The chemical problem on this cyanobacterial adenylate kinase is a site that mixes very different surfaces. Several arginines lie alongside acidic residues, glycine-rich backbone and hydrophobic patches, so a binder has to cover nonpolar surface without stranding the polar groups next to it. All structures and binding outcomes here are computed, and none has been measured experimentally.

Target sequence: MRLVILGGPGSGRGTQARQVCDYLGIVPISTGDVLRQAITDQTELGQQLQSCVEKGELVPDEIMIQFMRQRLAQPDVATGWLMDGYPRTAFQAEELDFLLDDLGQRLNWAIFLDVPDPVLLQRSTSQSRLDDTPEAVQRRIELFHSRTVPILEYYERRNRLLRINGDQSPEAVQQDIRQGL

The starting design is a 66-residue minibinder with three helices: GKEEKKKEARKAIKELIEMFDDFFGFNGEDMKEFYKAYDKLLKELMEELGLTREELEEIYESIIKR

Predicted starting complex, target first:
Amino acid sequence: MRLVILGGPGSGRGTQARQVCDYLGIVPISTGDVLRQAITDQTELGQQLQSCVEKGELVPDEIMIQFMRQRLAQPDVATGWLMDGYPRTAFQAEELDFLLDDLGQRLNWAIFLDVPDPVLLQRSTSQSRLDDTPEAVQRRIELFHSRTVPILEYYERRNRLLRINGDQSPEAVQQDIRQGL
Amino acid sequence: GKEEKKKEARKAIKELIEMFDDFFGFNGEDMKEFYKAYDKLLKELMEELGLTREELEEIYESIIKR
Repeated sequence: MRLVILGGPGSGRGTQARQVCDYLGIVPISTGDVLRQAITDQTELGQQLQSCVEKGELVPDEIMIQFMRQRLAQPDVATGWLMDGYPRTAFQAEELDFLLDDLGQRLNWAIFLDVPDPVLLQRSTSQSRLDDTPEAVQRRIELFHSRTVPILEYYERRNRLLRINGDQSPEAVQQDIRQGL
Repeated sequence: GKEEKKKEARKAIKELIEMFDDFFGFNGEDMKEFYKAYDKLLKELMEELGLTREELEEIYESIIKR
């Protein structure tokens, strides 16, 4: 099974993703770890990414899809995976589908963890290692919505969207995910 | 012992990564914030646990390698 997980800042994507992967016996793909590893290894793509980091700029879609293509070509993910952190735009969602077509594969579900903004805000402001002001957190939530609504529409039109109430205990969220798979 | 300190450091580093990935995106600005928080965490762990930066970087690399 090949899955994507979506959710706003503080939605608990990582926790849910790990449990789904354990349940299905599939590989978690952390976009963050893929990017951090490339920077650590100083690969050609990693050096381009590091320039974006130093400048505080968006990572070009061309670079992002190359990271995903390289990761999805690995033997460990050949039988299934759950991707966290990509896509983050509708254009990237379409690019992912083209990449999967090239591999003779298809996405089964985009899992969306639907958490109300006040809950996301509360979770973010209670995190001791975050250095963000409440205003910065609110901006992150707003950016998430502006980018994610088109992704949800993309997957919904293709009958690939699994919408989950994320305002529950982690155990209840996991149960709902499993019932929808 | 030293292995217990490394386990504690590993847990702290994993928690930072998980928090960042749950709360932040992967644009350059957010990743810059990650590396700032990471450097601060490493300095704290060096002081509290007596581990070297090299030891902590090895733990980090083992976590993100996949």

Each candidate carries mutations in the binder and is compared with the parent, meaning the best design so far.

## Candidate 1

Gly28Glu and Glu33Asp both lie in helix 2. Gly28 makes a backbone-to-backbone hydrogen bond with target Glu57, while Glu33 has no steady contact. Predicted affinity falls sharply.

Glu28 reaches target Glu57, Leu58 and Val59, but the original hydrogen bond is gone, and binder Phe26 loses target Thr31 and Leu35. Asp33 remains unengaged. The new side chain at 28 probably displaces the neighboring loop, although the pair cannot establish that.

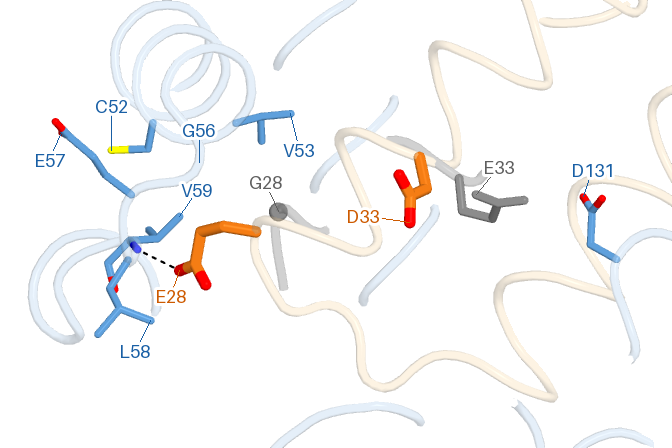
Gly28Glu and Glu33Asp with target Glu57, Leu58 and Val59, showing old side chains in gray, new ones in orange and target residues in blue. Each close-up shows one of several predicted models, with close polar atoms joined by dashes; the description keeps to bonds found in a majority of the models.

## Candidate 2

Ile64Pro changes a helix 3 residue that rests against target Asp33, Arg36 and Gln37. Predicted affinity falls steeply, and no reliable binding pose emerges. Proline lacks a backbone NH and may distort the helix while also giving up isoleucine's packing.

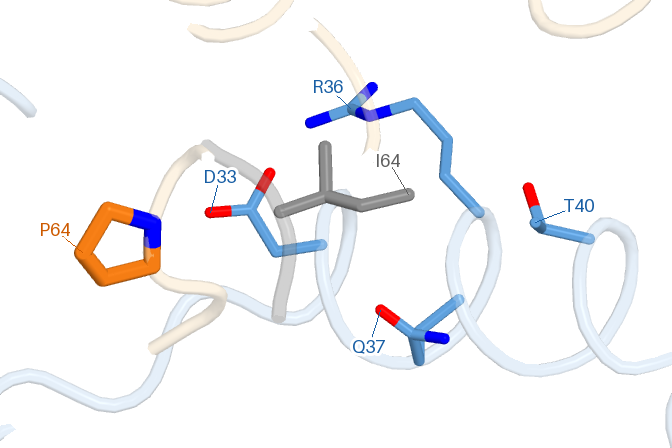
Ile64Pro laid onto the parent's pose, with target Asp33, Arg36, Gln37 and Thr40.

## Candidate 3

Ile64Asn puts a polar amide in place of the same isoleucine, beside target Asp33, Arg36 and Gln37. The result is a large fall in predicted affinity.

Asn64 only grazes those residues, and binder Tyr60 loses target Arg36. Together with the proline result, this suggests that the position needs nonpolar bulk. Even charged and polar side chains have carbon stems to pack against.

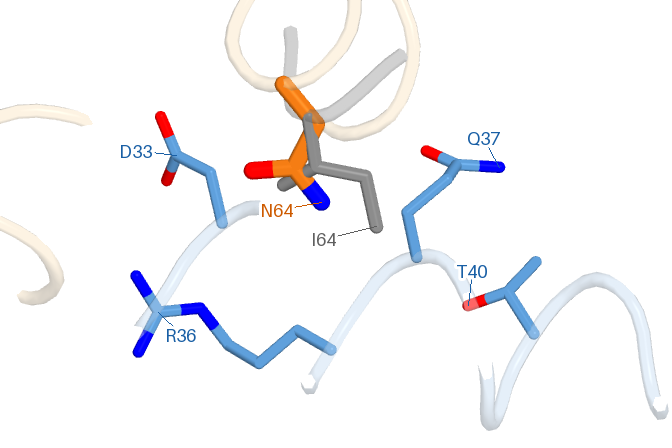
Ile64Asn with target Asp33, Arg36, Gln37 and Thr40.

## Candidate 4

Met19Tyr replaces a helix 1 methionine lying against target Gln127, Arg129 and Leu130. Predicted affinity rises, and this becomes the parent.

Tyr19 packs against target Ser128, Arg129 and Leu130 and hydrogen-bonds to Ser128 and Asp132. Binder Glu15 gains a salt bridge to target Arg129, while binder Asp30 loses one to Arg140. Tyrosine probably suits this mixed loop by offering both a ring and a hydroxyl.

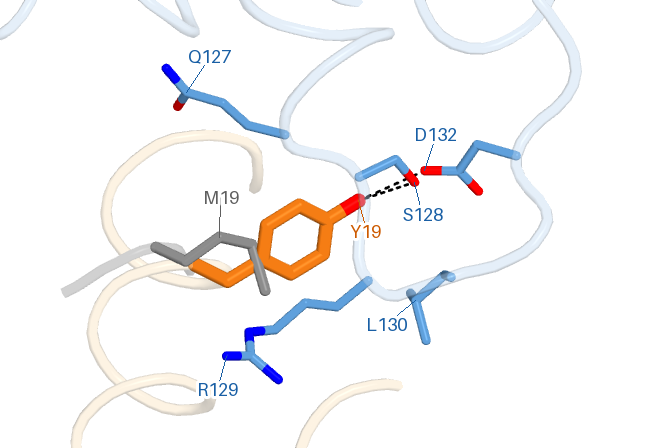
Met19Tyr with target Gln127, Ser128, Arg129, Leu130 and Asp132.

## Candidate 5

Glu29Ala in helix 2 is paired with Lys65Arg in the tail. Glu29 sits against target Gly56, and Lys65 just brushes target Gln37. Predicted affinity rises, so both mutations are carried forward.

Ala29 keeps the Gly56 contact. Arg65 packs against Gln37 and forms a salt bridge with target Asp41, though binder Tyr19 loses target Ser128. The salt bridge is a plausible explanation, but either mutation could be responsible.

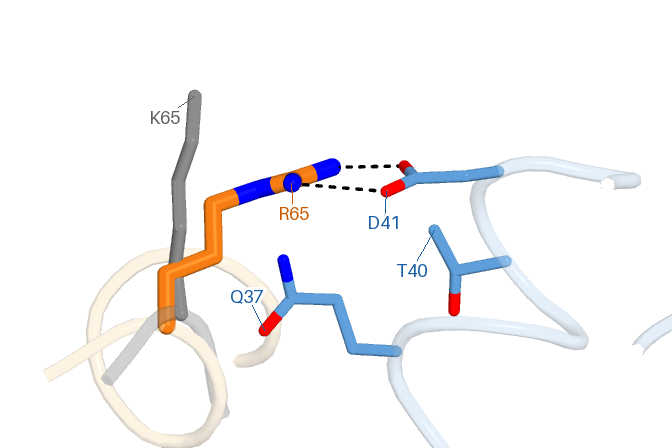
Lys65Arg with target Gln37, Thr40 and Asp41.

## Candidate 6

Phe26Leu and Phe34Leu remove two aromatic rings. Phe26, in the loop after helix 1, touches target Thr31, Gly32, Leu35, Gly85 and Arg88. Phe34, in helix 2, lies against target Arg36.

Predicted affinity falls a long way, leaving no trustworthy pose. Lost packing is a reasonable guess, but this candidate cannot say at which position. The parent stays.

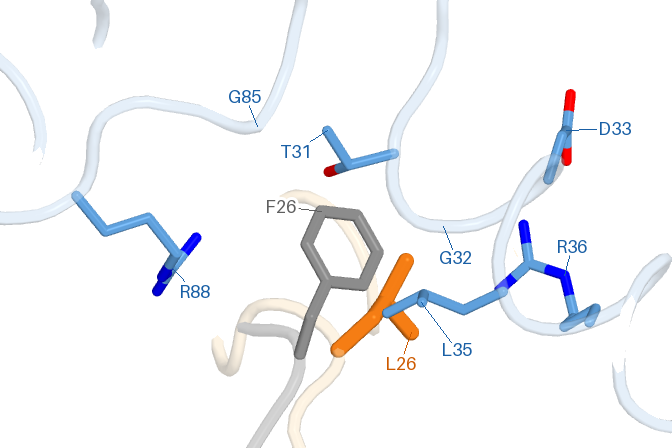
Phe26Leu with target Thr31, Gly32, Leu35, Gly85 and Arg88.

## Candidate 7

Lys5Ala shortens a helix 1 residue with no lasting target contact. Predicted affinity is essentially unchanged, and the parent is kept. Ala5 makes no contact either. A backbone hydrogen bond appears between binder Phe23 and target Arg140, without evident benefit.

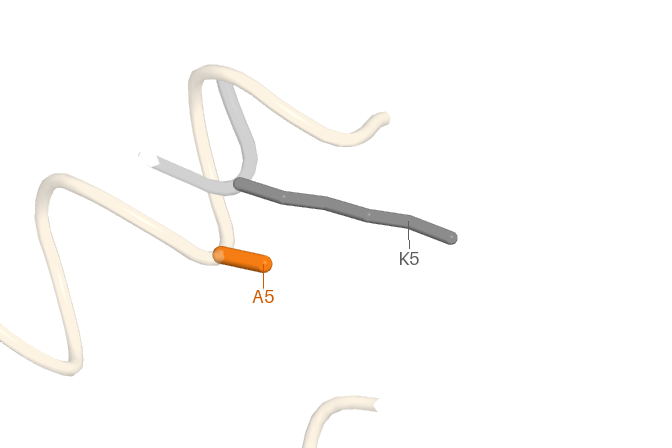
Lys5Ala, with no target residue close enough to draw.

## Candidate 8

Tyr38Lys adds a charge in helix 2, where the tyrosine has no steady target partner. Predicted affinity holds about level, so the mutation is not adopted. Lys38 finds no partner either, which probably explains why such a big chemical change matters so little.

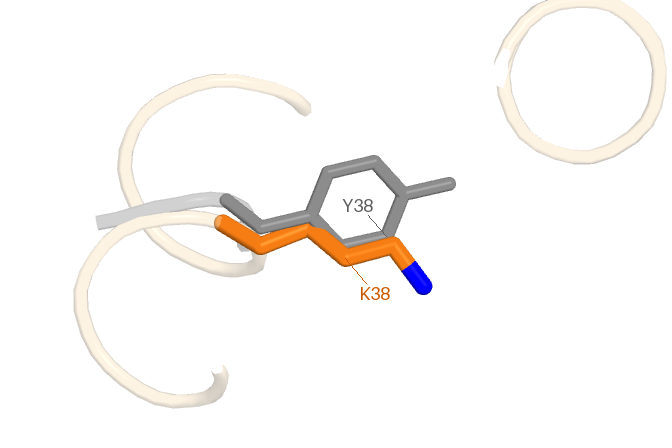
Tyr38Lys, with no target residue within drawing range.

## Candidate 9

Phe34Leu now comes alone, replacing the ring that lies against target Arg36. Predicted affinity falls heavily, with no dependable pose.

This mutation is therefore enough to account for candidate 6. An aromatic face can interact with arginine's flat, charged guanidinium group in a way leucine cannot. The ring may also support the binder's own fold.

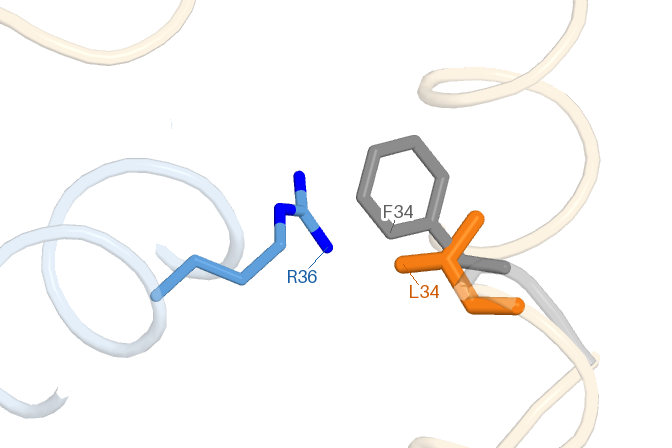
Phe34Leu with target Arg36.

## Candidate 10

Asn27Trp enlarges a loop residue that touches target Leu58. Predicted affinity falls, and the parent stands.

Trp27 packs against target Arg88 instead, and binder Phe26 loses target Leu35. The indole seems too bulky for the original placement, so even a new contact with arginine comes at a net cost.

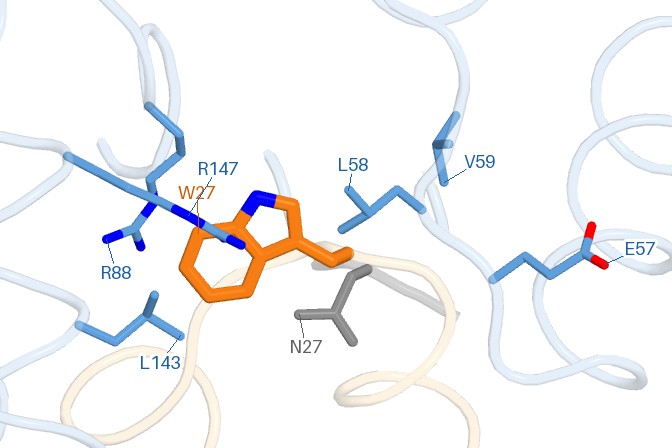
Asn27Trp with target Glu57, Leu58, Val59 and Arg88.

## Candidate 11

Gly28His changes the helix 2 glycine whose backbone bonds to target Glu57. There is a large fall in predicted affinity.

His28 touches target Leu58, but the backbone bond disappears, and binder Phe26 loses target Thr31, Gly32 and Leu35. Glutamate was accompanied by similar losses, which points to size or backbone geometry more than charge. Glycine likely allows a close approach that these side chains block.

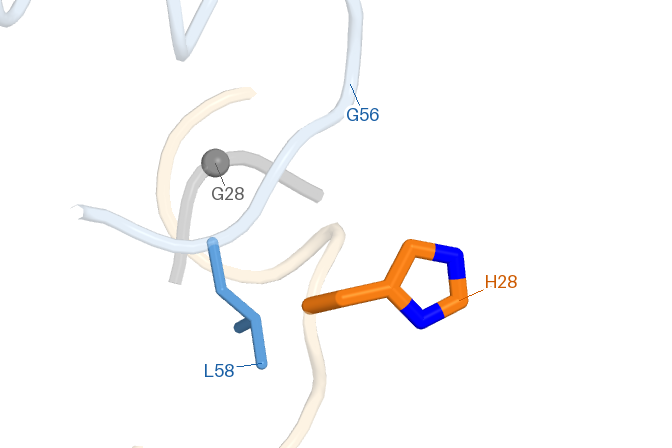
Gly28His with target Gly56 and Leu58, the old binder laid onto the new pose.

## Candidate 12

Tyr19Leu and Phe23Leu both alter helix 1. Tyr19 contacts target Leu130 and hydrogen-bonds to Asp132, while Phe23 rests on target Pro9 and Ser124. Predicted affinity falls, and neither mutation is kept.

Leu19 packs against target Arg129 and Leu130 but cannot make the hydrogen bond. Leu23 only skims target Pro9, Ser124 and Arg140. Either loss could contribute.

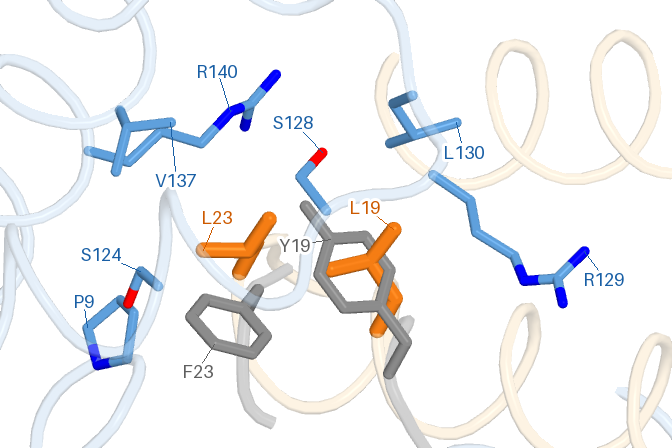
Tyr19Leu and Phe23Leu with target Pro9, Ser124, Arg129, Leu130 and Arg140.

## Candidate 13

Phe23Gln swaps the helix 1 ring against target Pro9 and Ser124 for an amide. Predicted affinity rises, making this the new parent.

Gln23 keeps the Pro9 contact and hydrogen-bonds to target Ser124 and Arg140, with a backbone bond to Arg140 as well. Binder Tyr19 also regains target Ser128 and Arg129. Glutamine probably satisfies polar groups that neither phenylalanine's nor leucine's side chain can.

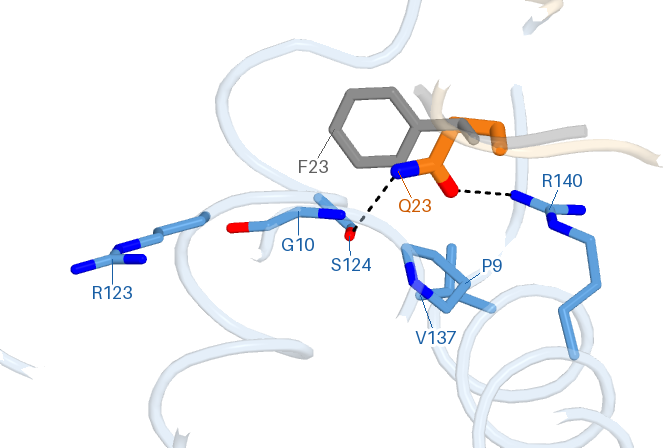
Phe23Gln with target Pro9, Ser124 and Arg140.

## Candidate 14

Phe26Leu is tried alone on this parent, where the loop phenylalanine touches target Thr31, Gly32, Leu35 and Gly85. Predicted affinity barely moves, and Phe26 stays.

Leu26 keeps all those contacts except Gly85. Hydrophobic filling appears sufficient here, in contrast to binder position 34, even though Phe26 has more target neighbors.

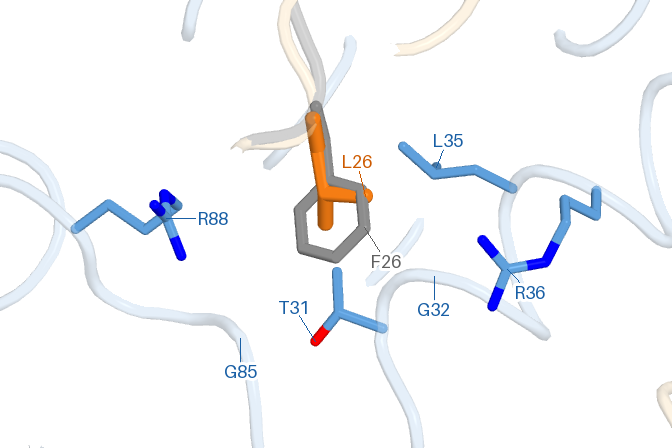
Phe26Leu with target Thr31, Gly32, Leu35 and Gly85.

## Candidate 15

Asp21Tyr and Asp22Met replace adjacent acids in helix 1. Asp21 forms a salt bridge with target Arg36 and a backbone hydrogen bond to Arg13, while sitting near the like-charged Asp33. Asp22 touches target Pro9 and bonds to the backbone of Gly10.

Predicted affinity falls drastically, and no convincing pose is found. Losing two carboxylates and adding bulk probably suits this arginine-rich region poorly, though the two mutations cannot be separated.

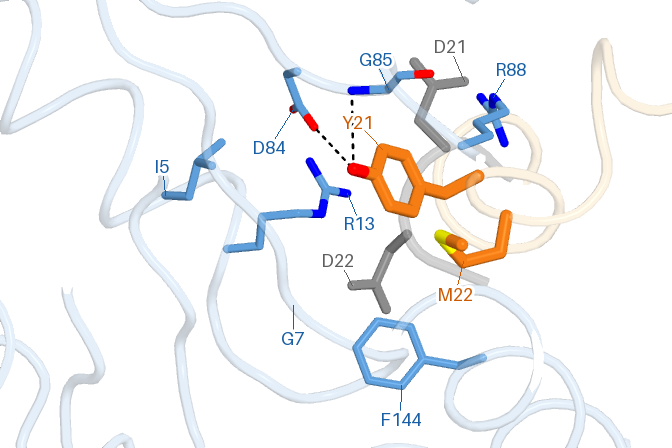
Asp21Tyr and Asp22Met with target Gly7, Arg13, Asp84 and Arg88.

## Candidate 16

Leu16Phe and Asp21Glu enlarge two helix 1 residues. Leu16 scarcely reaches target Arg129, while Asp21 engages target Arg13 and Arg36 near Asp33. Predicted affinity falls far below the parent's.

Glu21 keeps those interactions and adds a hydrogen bond to target Ser30, but now also approaches target Asp84. Phe16 only brushes target Gln127 and Leu130, and target Arg129 trades binder Glu15 and Tyr19 for Leu41 and Glu44. Extra repulsion or rearranged packing could be the cause.

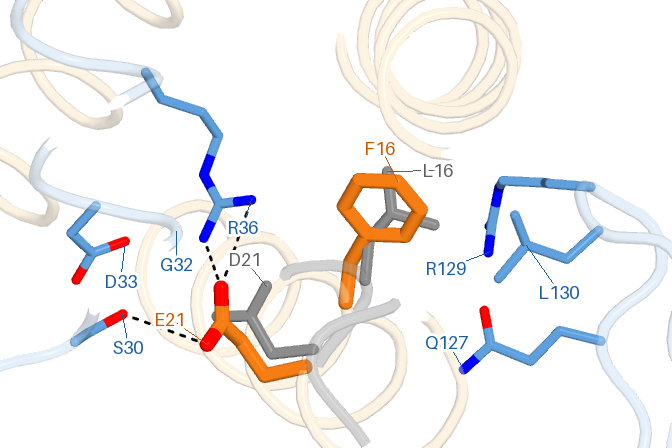
Leu16Phe and Asp21Glu with target Ser30, Asp33, Arg36, Gln127, Arg129 and Leu130.

## Candidate 17

Ala12Ser adds a hydroxyl to a helix 1 residue in marginal contact with target Arg129. Predicted affinity stays about the same, and the parent remains. Ser12 is equally peripheral and forms no hydrogen bond to the target.

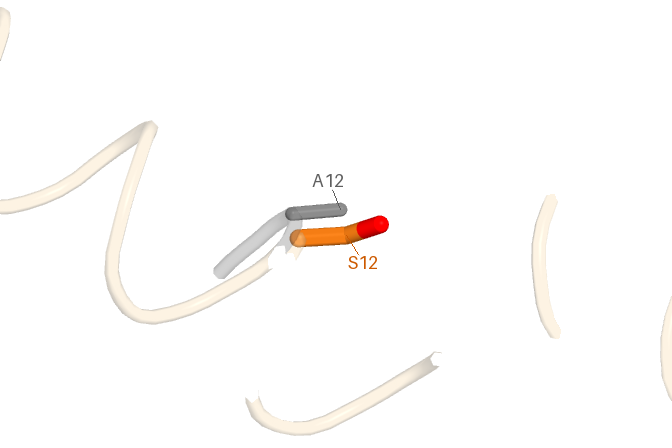
Ala12Ser, with no target residue near enough to show.

## What the predictions favor

The best design is candidate 13, carrying Met19Tyr, Phe23Gln, Glu29Ala and Lys65Arg. Its modelled interface is confident, and its predicted affinity is far above that of the starting design.

Final sequence: GKEEKKKEARKAIKELIEYFDDQFGFNGADMKEFYKAYDKLLKELMEELGLTREELEEIYESIIRR

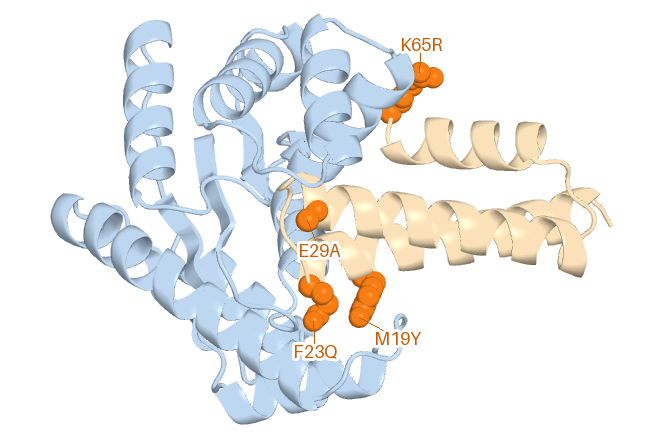
The final complex, with the target in pale blue, the binder in pale orange and side chains that differ from the start as orange spheres.

On helix 1, the predictions favor side chains that both pack and hydrogen-bond: Tyr19 at target Leu130 and Asp132, and Gln23 at target Pro9, Ser124 and Arg140. They also support keeping binder Asp21 and Asp22, facing target Arg36 and the Gly10 backbone, although those were changed only in paired mutations.

Around target Arg36, they favor an aromatic ring at binder position 34 and nonpolar bulk at 64. Binder position 26 accepts phenylalanine or leucine, while 28 is best left as glycine for its backbone bond to target Glu57. Binder Arg65, reaching target Asp41, is favored together with Ala29. The substitutions tried at binder positions 5, 12 and 38 make little difference.

The changes to avoid, by these predictions, are added bulk at binder positions 27 and 28, leucine at 34, proline or asparagine at 64, and the tested pairs that put larger residues in place of Asp21 and its helix 1 neighbors.